The target was tRNA (N6-threonylcarbamoyladenosine(37)-N6)-methyltransferase TrmO.

Target sequence: MDILMKPIGYIQSPFKEKKHIPKQATISEGISASIQLLNEYEVGIEDIHEGSYGIILFYFHESEGYSLKTISHKTGKMRGIFSTRSPNRPNGIGFSIVKFTKIHGTTIEFQGVDMIDGTPVLDIKPYDEELNPKI

Starting nanobody, numbered sequentially along the chain: QVQLQESGGGLVQAGGSLRLSCAASGTADRVEESGWYRQAPGKQREWVAGIASDGRTSYADFVKGRFTISRDNAKNTVFLQMNSLKPEDTAVYYCNRLVWLDGPFVRPWGKGTQVTVSS

Here is the predicted structure of the unmutated complex.
Amino acid sequence: MDILMKPIGYIQSPFKEKKHIPKQATISEGISASIQLLNEYEVGIEDIHEGSYGIILFYFHESEGYSLKTISHKTGKMRGIFSTRSPNRPNGIGFSIVKFTKIHGTTIEFQGVDMIDGTPVLDIKPYDEELNPKI
Amino acid sequence: QVQLQESGGGLVQAGGSLRLSCAASGTADRVEESGWYRQAPGKQREWVAGIASDGRTSYADFVKGRFTISRDNAKNTVFLQMNSLKPEDTAVYYCNRLVWLDGPFVRPWGKGTQVTVSS
Repeated sequence: MDILMKPIGYIQSPFKEKKHIPKQATISEGISASIQLLNEYEVGIEDIHEGSYGIILFYFHESEGYSLKTISHKTGKMRGIFSTRSPNRPNGIGFSIVKFTKIHGTTIEFQGVDMIDGTPVLDIKPYDEELNPKI
Repeated sequence: QVQLQESGGGLVQAGGSLRLSCAASGTADRVEESGWYRQAPGKQREWVAGIASDGRTSYADFVKGRFTISRDNAKNTVFLQMNSLKPEDTAVYYCNRLVWLDGPFVRPWGKGTQVTVSS
């Protein structure tokens, strides 16, 4: 079965290429971006409030191919791809936790960007600490 | 750098039809979405219809089945066919786009065209 996903919007980011993204992009600093949402989805974001955290699911549209093993940035060891967050993965789905800072019309501004400019957005979910396992 | 101009508005009796056009000028790398909004006096602007880059169309519930959005990429023009018009459809109709300009996404708007539906 083939699965067809369509963008709900696009990232507007100061990073034009992957090499320009800081290796440790964090919410605490300070680099802003936005989601440019397609008009038809505007009502779907009406309950997102400024200062809340969310999950952006996106597509690594400029990554080509994949490997089932790669070197982990965290450990420097060869790891299976599903034990990493490498973009060179099957289906190319990316995941980032961000802080929404301003919402106006079809524009959602946020901090914590680790995506290149023009990145397709697939979905937006709330960050809900109650759903996380306790470790 | 992308400019939009609507045309085709006017006065029509209830039950009638109009076809709006939105012609674009200027250069864009990609057009991700084109759409129509409307605004009646004293009301907020509301989305009417959209067409995505892949040709997928979508409609607000209050116009579903009566309006059809289409495009002609060769003429860089988007259309709104409005059938079975009602007095409640009286508004200024605006087109917009979501456009990639080799850098920022921008969302240009047309200046609007008046549609008046008499009862």

All structures and binding outcomes here were predicted by computation, not measured.

Round 1 tried E33→L and P104→M on the starting design, the first template, and the predicted effect on binding was strongly unfavorable. In CDR1, E33 had rested against target L38 and N39 and hydrogen-bonded to the N39 backbone, while P104 in CDR3 only grazed target Q12. The variant could not be placed reliably. Leucine's inability to make that bond was a plausible cause, though neither mutation was tested alone.

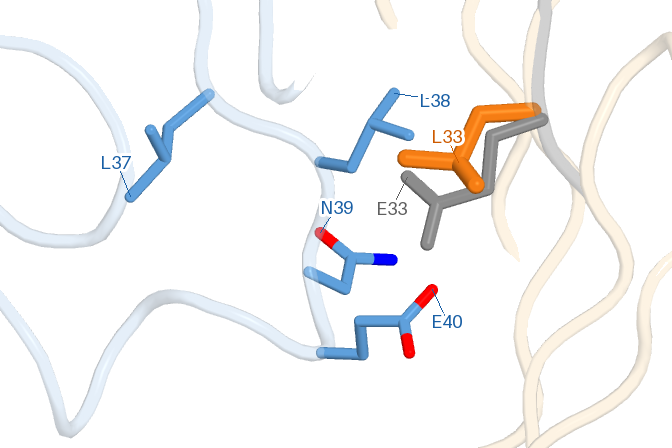
E33→L overlaid on the template's pose near target L38 and N39, with the old side chain gray, the new one orange and target residues blue. Only one of the repeated predictions is pictured each time, with dashes for its possible hydrogen bonds; only those that persist from model to model count as bonds in the text.

Round 2 made R56→H and F105→Y, and the modelled grip on the target was about as tight as before. Histidine gave up the CDR2 arginine's salt bridge to target E40, but also removed a positive charge beside target K6. Tyrosine kept the ring's contacts with target Y10 and G118 and added Q36. Gains and losses may have cancelled, and the template stayed.

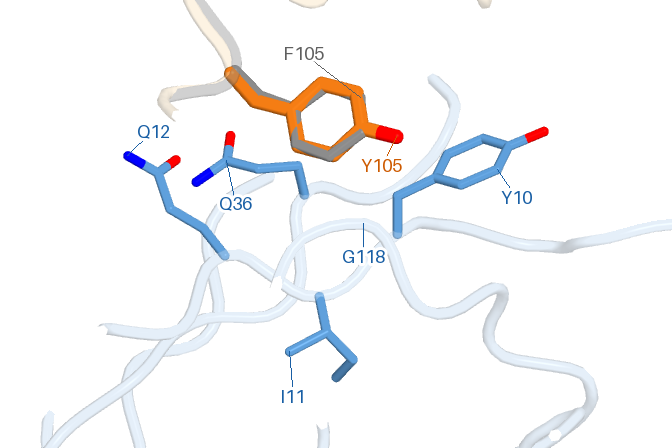
F105→Y among target Y10, Q36 and G118.

In round 3, S58→D with R107→S was predicted to leave the nanobody far less able to bind. S58 had hydrogen-bonded to target E40, and R107 to target N39, T106 and the L37 backbone. No dependable complex emerged. Aspartate may have repelled E40, and serine was probably too short to replace arginine.

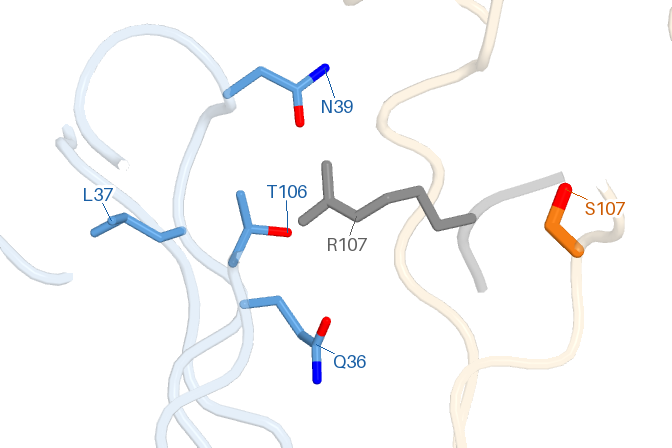
R107→S overlaid on the template's pose near target L37, N39 and T106.

With E33→D and G50→N in round 4, predicted binding was greatly enhanced. The shorter D33 no longer packed against target N39, but kept the bond to its backbone and the contact with L38. In CDR2, where glycine had made no lasting contact, N50 lay against N39 and hydrogen-bonded to it. This pairing of amides was an appealing explanation, although the credit could not be divided. Both mutations entered the template.

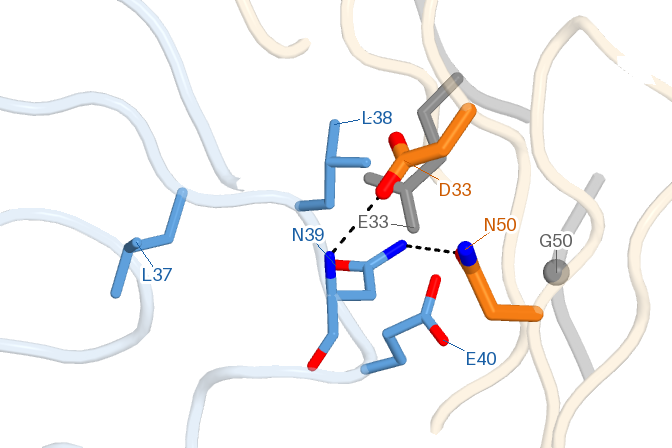
E33→D and G50→N beside target L38, N39 and E40.

Round 5 combined D33→N and G103→S, and the computed effect was strongly unfavorable. N33 kept aspartate's contacts and added packing and hydrogen bonding with target N39. S103 met target K16 and bonded to D117, both of which glycine had only brushed. These richer contacts did not explain the decline, and both mutations were dropped.

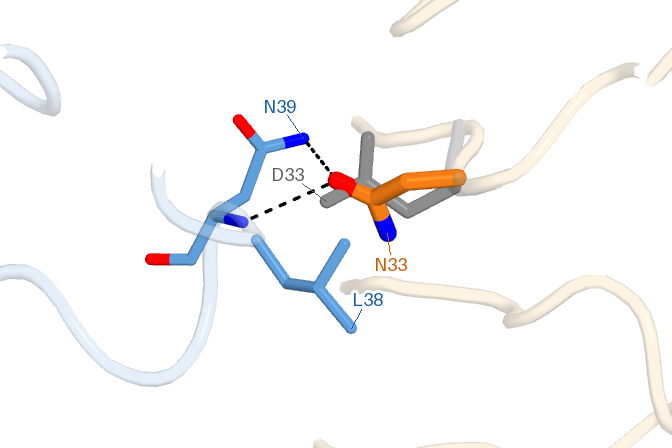
D33→N beside target L38 and N39.

In round 6, the D54→Q variant's predicted grip was essentially no tighter or looser than the template's. Binder D54 had formed a salt bridge with target K6, which glutamine scarcely reached, while framework Y37 gained a contact with target E42. The bridge therefore seemed dispensable, as exposed charge pairs often are. The template kept D54.

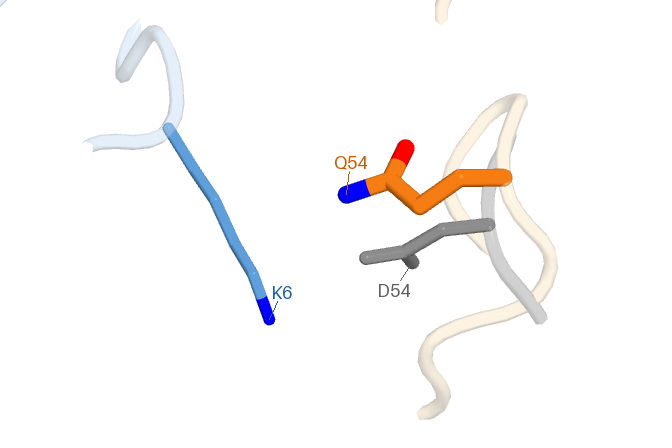
D54→Q beside target K6.

Round 7 introduced D33→H and R107→K, which were expected to leave the binder much less able to hold the target. The variant's placement was uncertain. Lysine preserved the charge but lacked arginine's broad guanidinium group, which can bond to several partners at once. Histidine might equally have fitted poorly against target L38 and N39. Neither was kept.

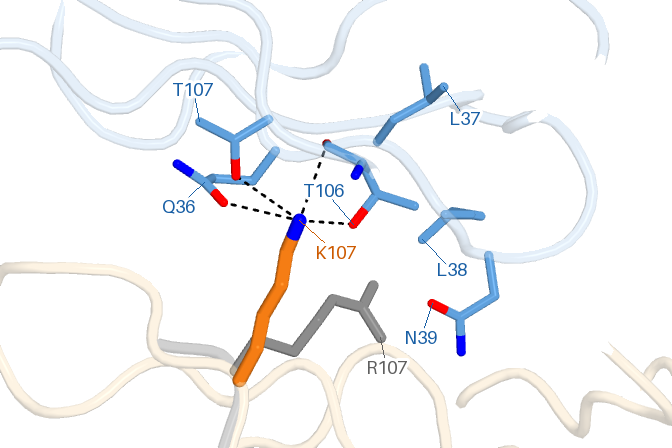
R107→K near target L37, N39 and T106.

In the presence of P104→N and F105→V, in round 8, modelled binding was diminished. N104 gained a hydrogen bond to target K16. V105 still touched target Y10, reached Q36 and bonded through its backbone to Q12, but lost G118. Removing the aromatic ring or proline's restraint on the loop may have outweighed the new bonds. The template was unchanged.

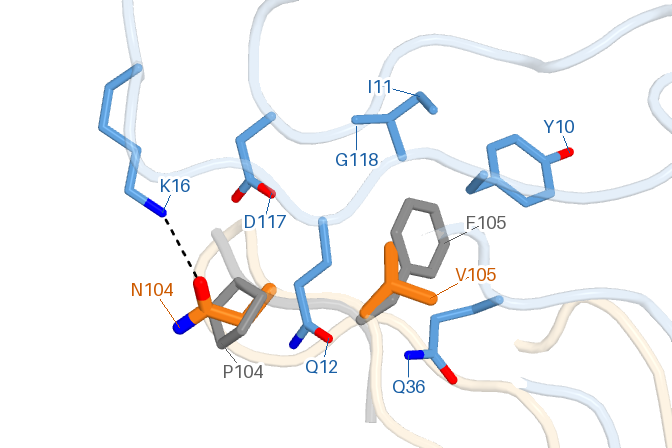
P104→N and F105→V among target Y10, Q12, K16, Q36 and G118.

Round 9 tested W100→R alone, and its predicted effect was favorable. The CDR3 tryptophan had lain against target D117 and G118, whereas arginine formed a salt bridge with D117. Elsewhere, binder R56 lost a hydrogen bond to target Y41. A complementary charge apparently suited the acidic D117 better than a large ring did, and R100 joined the template.

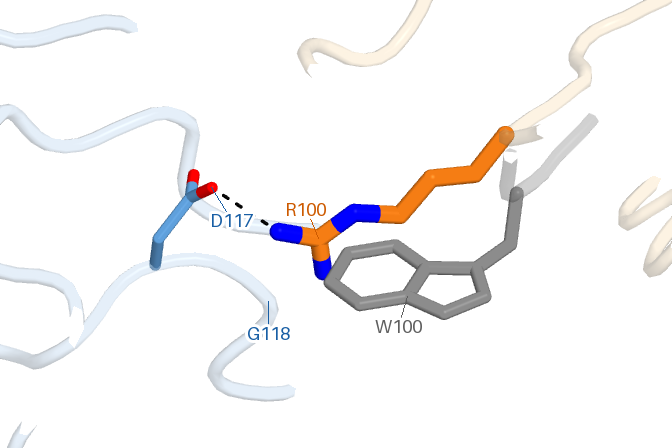
W100→R beside target D117 and G118.

Round 10 paired S58→N with R100→E, and the computed grip was far looser. No trustworthy binding arrangement was found. Glutamate would have replaced the salt bridge to target D117 with repulsion, while the larger asparagine could have disturbed serine's bond to target E40. The template retained S58 and R100.

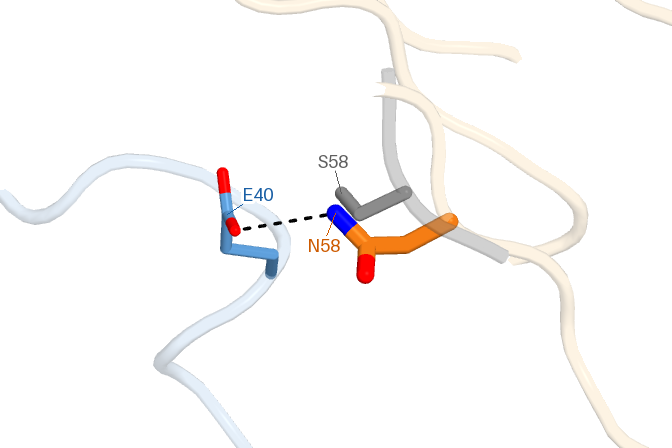
S58→N overlaid on the template's pose beside target E40.

In round 11, E32→P and D33→Y were predicted to make the nanobody far less capable of binding. E32 had touched and hydrogen-bonded to target Y10, and D33 had held the target's N39 backbone. With no reliable placement, the new contacts were unknown. Proline may have distorted CDR1, or tyrosine may have been too bulky beside target L38. Both were discarded.

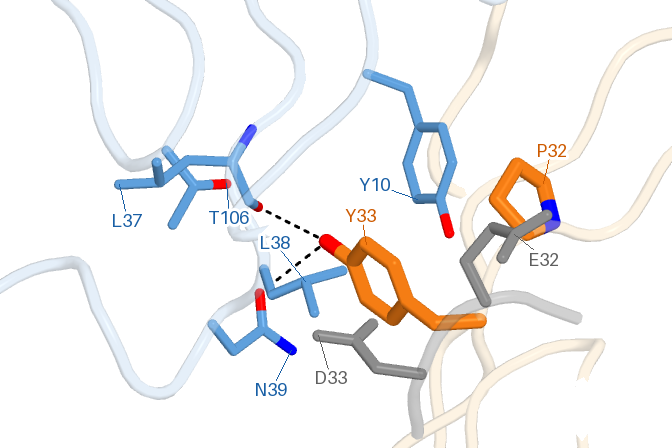
E32→P and D33→Y near target Y10, L38 and N39.

With N50→S and N96→S in round 12, predicted binding was sharply diminished. Both binder asparagines had hydrogen-bonded to target N39, and both serines hardly reached it. Binder D33 picked up further contacts with N39, apparently too little to compensate. Side-chain length seemed to matter as well as polarity, and the asparagines stayed.

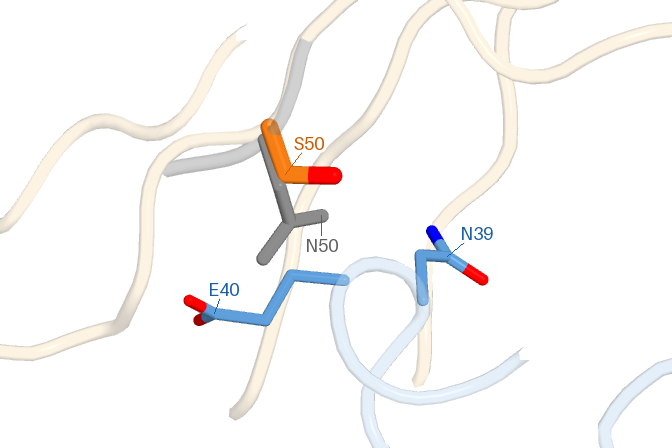
N50→S beside target N39 and E40.

Round 13 made only R107→N, with a strongly unfavorable predicted effect. The variant had no well-defined position on the target. Asparagine probably could not span target N39, T106 and the L37 backbone as arginine had. This single mutation suggested that losing R107 could also have sufficed in rounds 3 and 7. Arginine remained in the template.

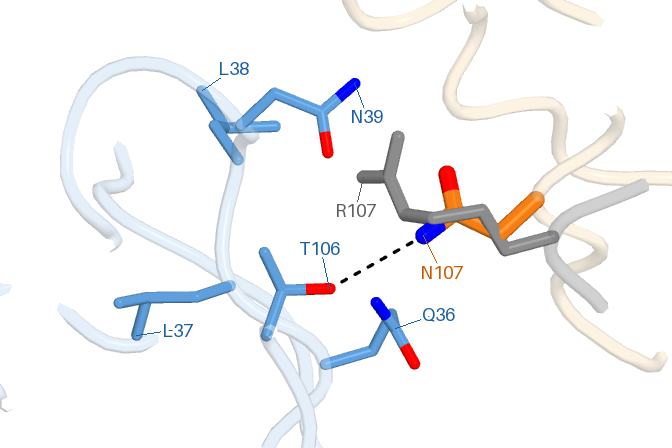
R107→N near target L37, N39 and T106.

Round 14 brought E32→Y and A52→V, and the modelled grip was tighter than before. Y32 gave up glutamate's hydrogen bond to target Y10 but still lay against it. V52 reached target L38, where alanine had made no stable contact. Binder N50 also gained a bond to target E40, and F105 a contact with target Q12. Better nonpolar packing at either mutated position may have helped, and both mutations were carried forward.

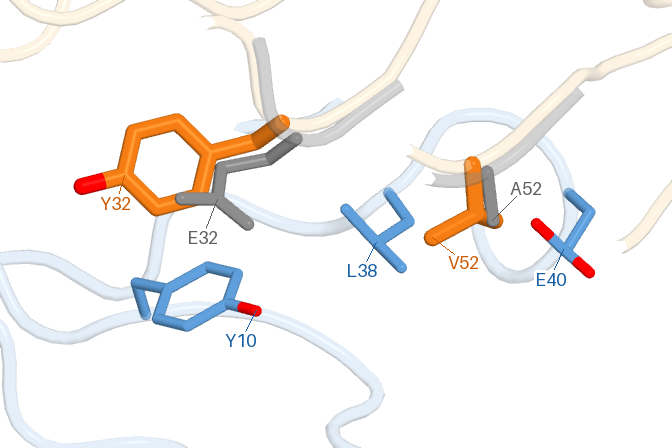
E32→Y and A52→V near target Y10, L38 and E40.

In round 15, N50→R with R56→G was expected to leave the binder far less able to engage the target. R50 took over the salt bridge to target E40, and G56 made no lasting contact. However, N50's hydrogen bond and packing with target N39 disappeared, as did V52's contact with target L38. Since the R56 bridge had been lost without net harm in round 2, the change at 50 was the likelier cause, though glycine could also have loosened CDR2. Neither mutation was adopted.

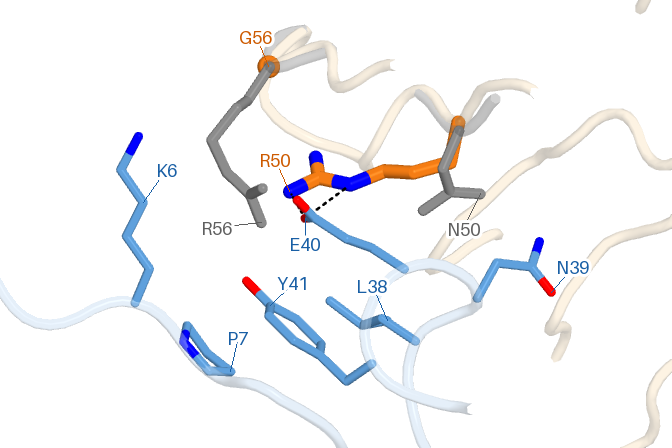
N50→R and R56→G among target K6, L38, N39 and E40.

The best design was the template from round 14, carrying E32→Y, E33→D, G50→N, A52→V and W100→R. It was predicted to bind far better than the starting nanobody, with a confidently modelled interface.

Final sequence: QVQLQESGGGLVQAGGSLRLSCAASGTADRVYDSGWYRQAPGKQREWVANIVSDGRTSYADFVKGRFTISRDNAKNTVFLQMNSLKPEDTAVYYCNRLVRLDGPFVRPWGKGTQVTVSS

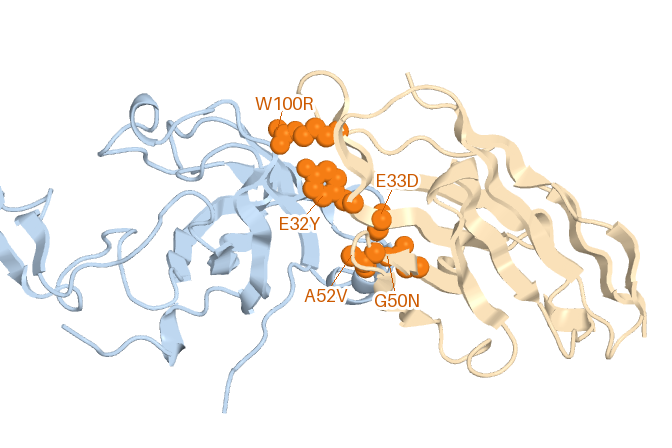
The whole final complex, with the target pale blue, the binder pale orange and side chains that differ from the start as orange spheres.

Overall, the predictions favored a binder that surrounded target N39 with hydrogen-bonding groups of the right reach: aspartate at 33, asparagines at 50 and 96, and, with the clearest evidence, arginine at 107. Framework Y37 and W47 also lay against N39 but were never varied. Around this polar center, the favored binder had serine at 58 for target E40, arginine at 100 for target D117, aromatic rings at 32 and 105 against target Y10, and valine at 52 against target L38. Most of these preferences came from paired mutations and so remained inferences. Binder positions 54 and 56, near target K6, seemed more forgiving.

The predictions disfavored replacing R107, and went against variants that shortened the asparagines at 50 and 96, put an acid opposite target E40 or D117, or carried a non-acidic residue at 33. Extra hydrogen bonds alone did not guarantee better predicted binding.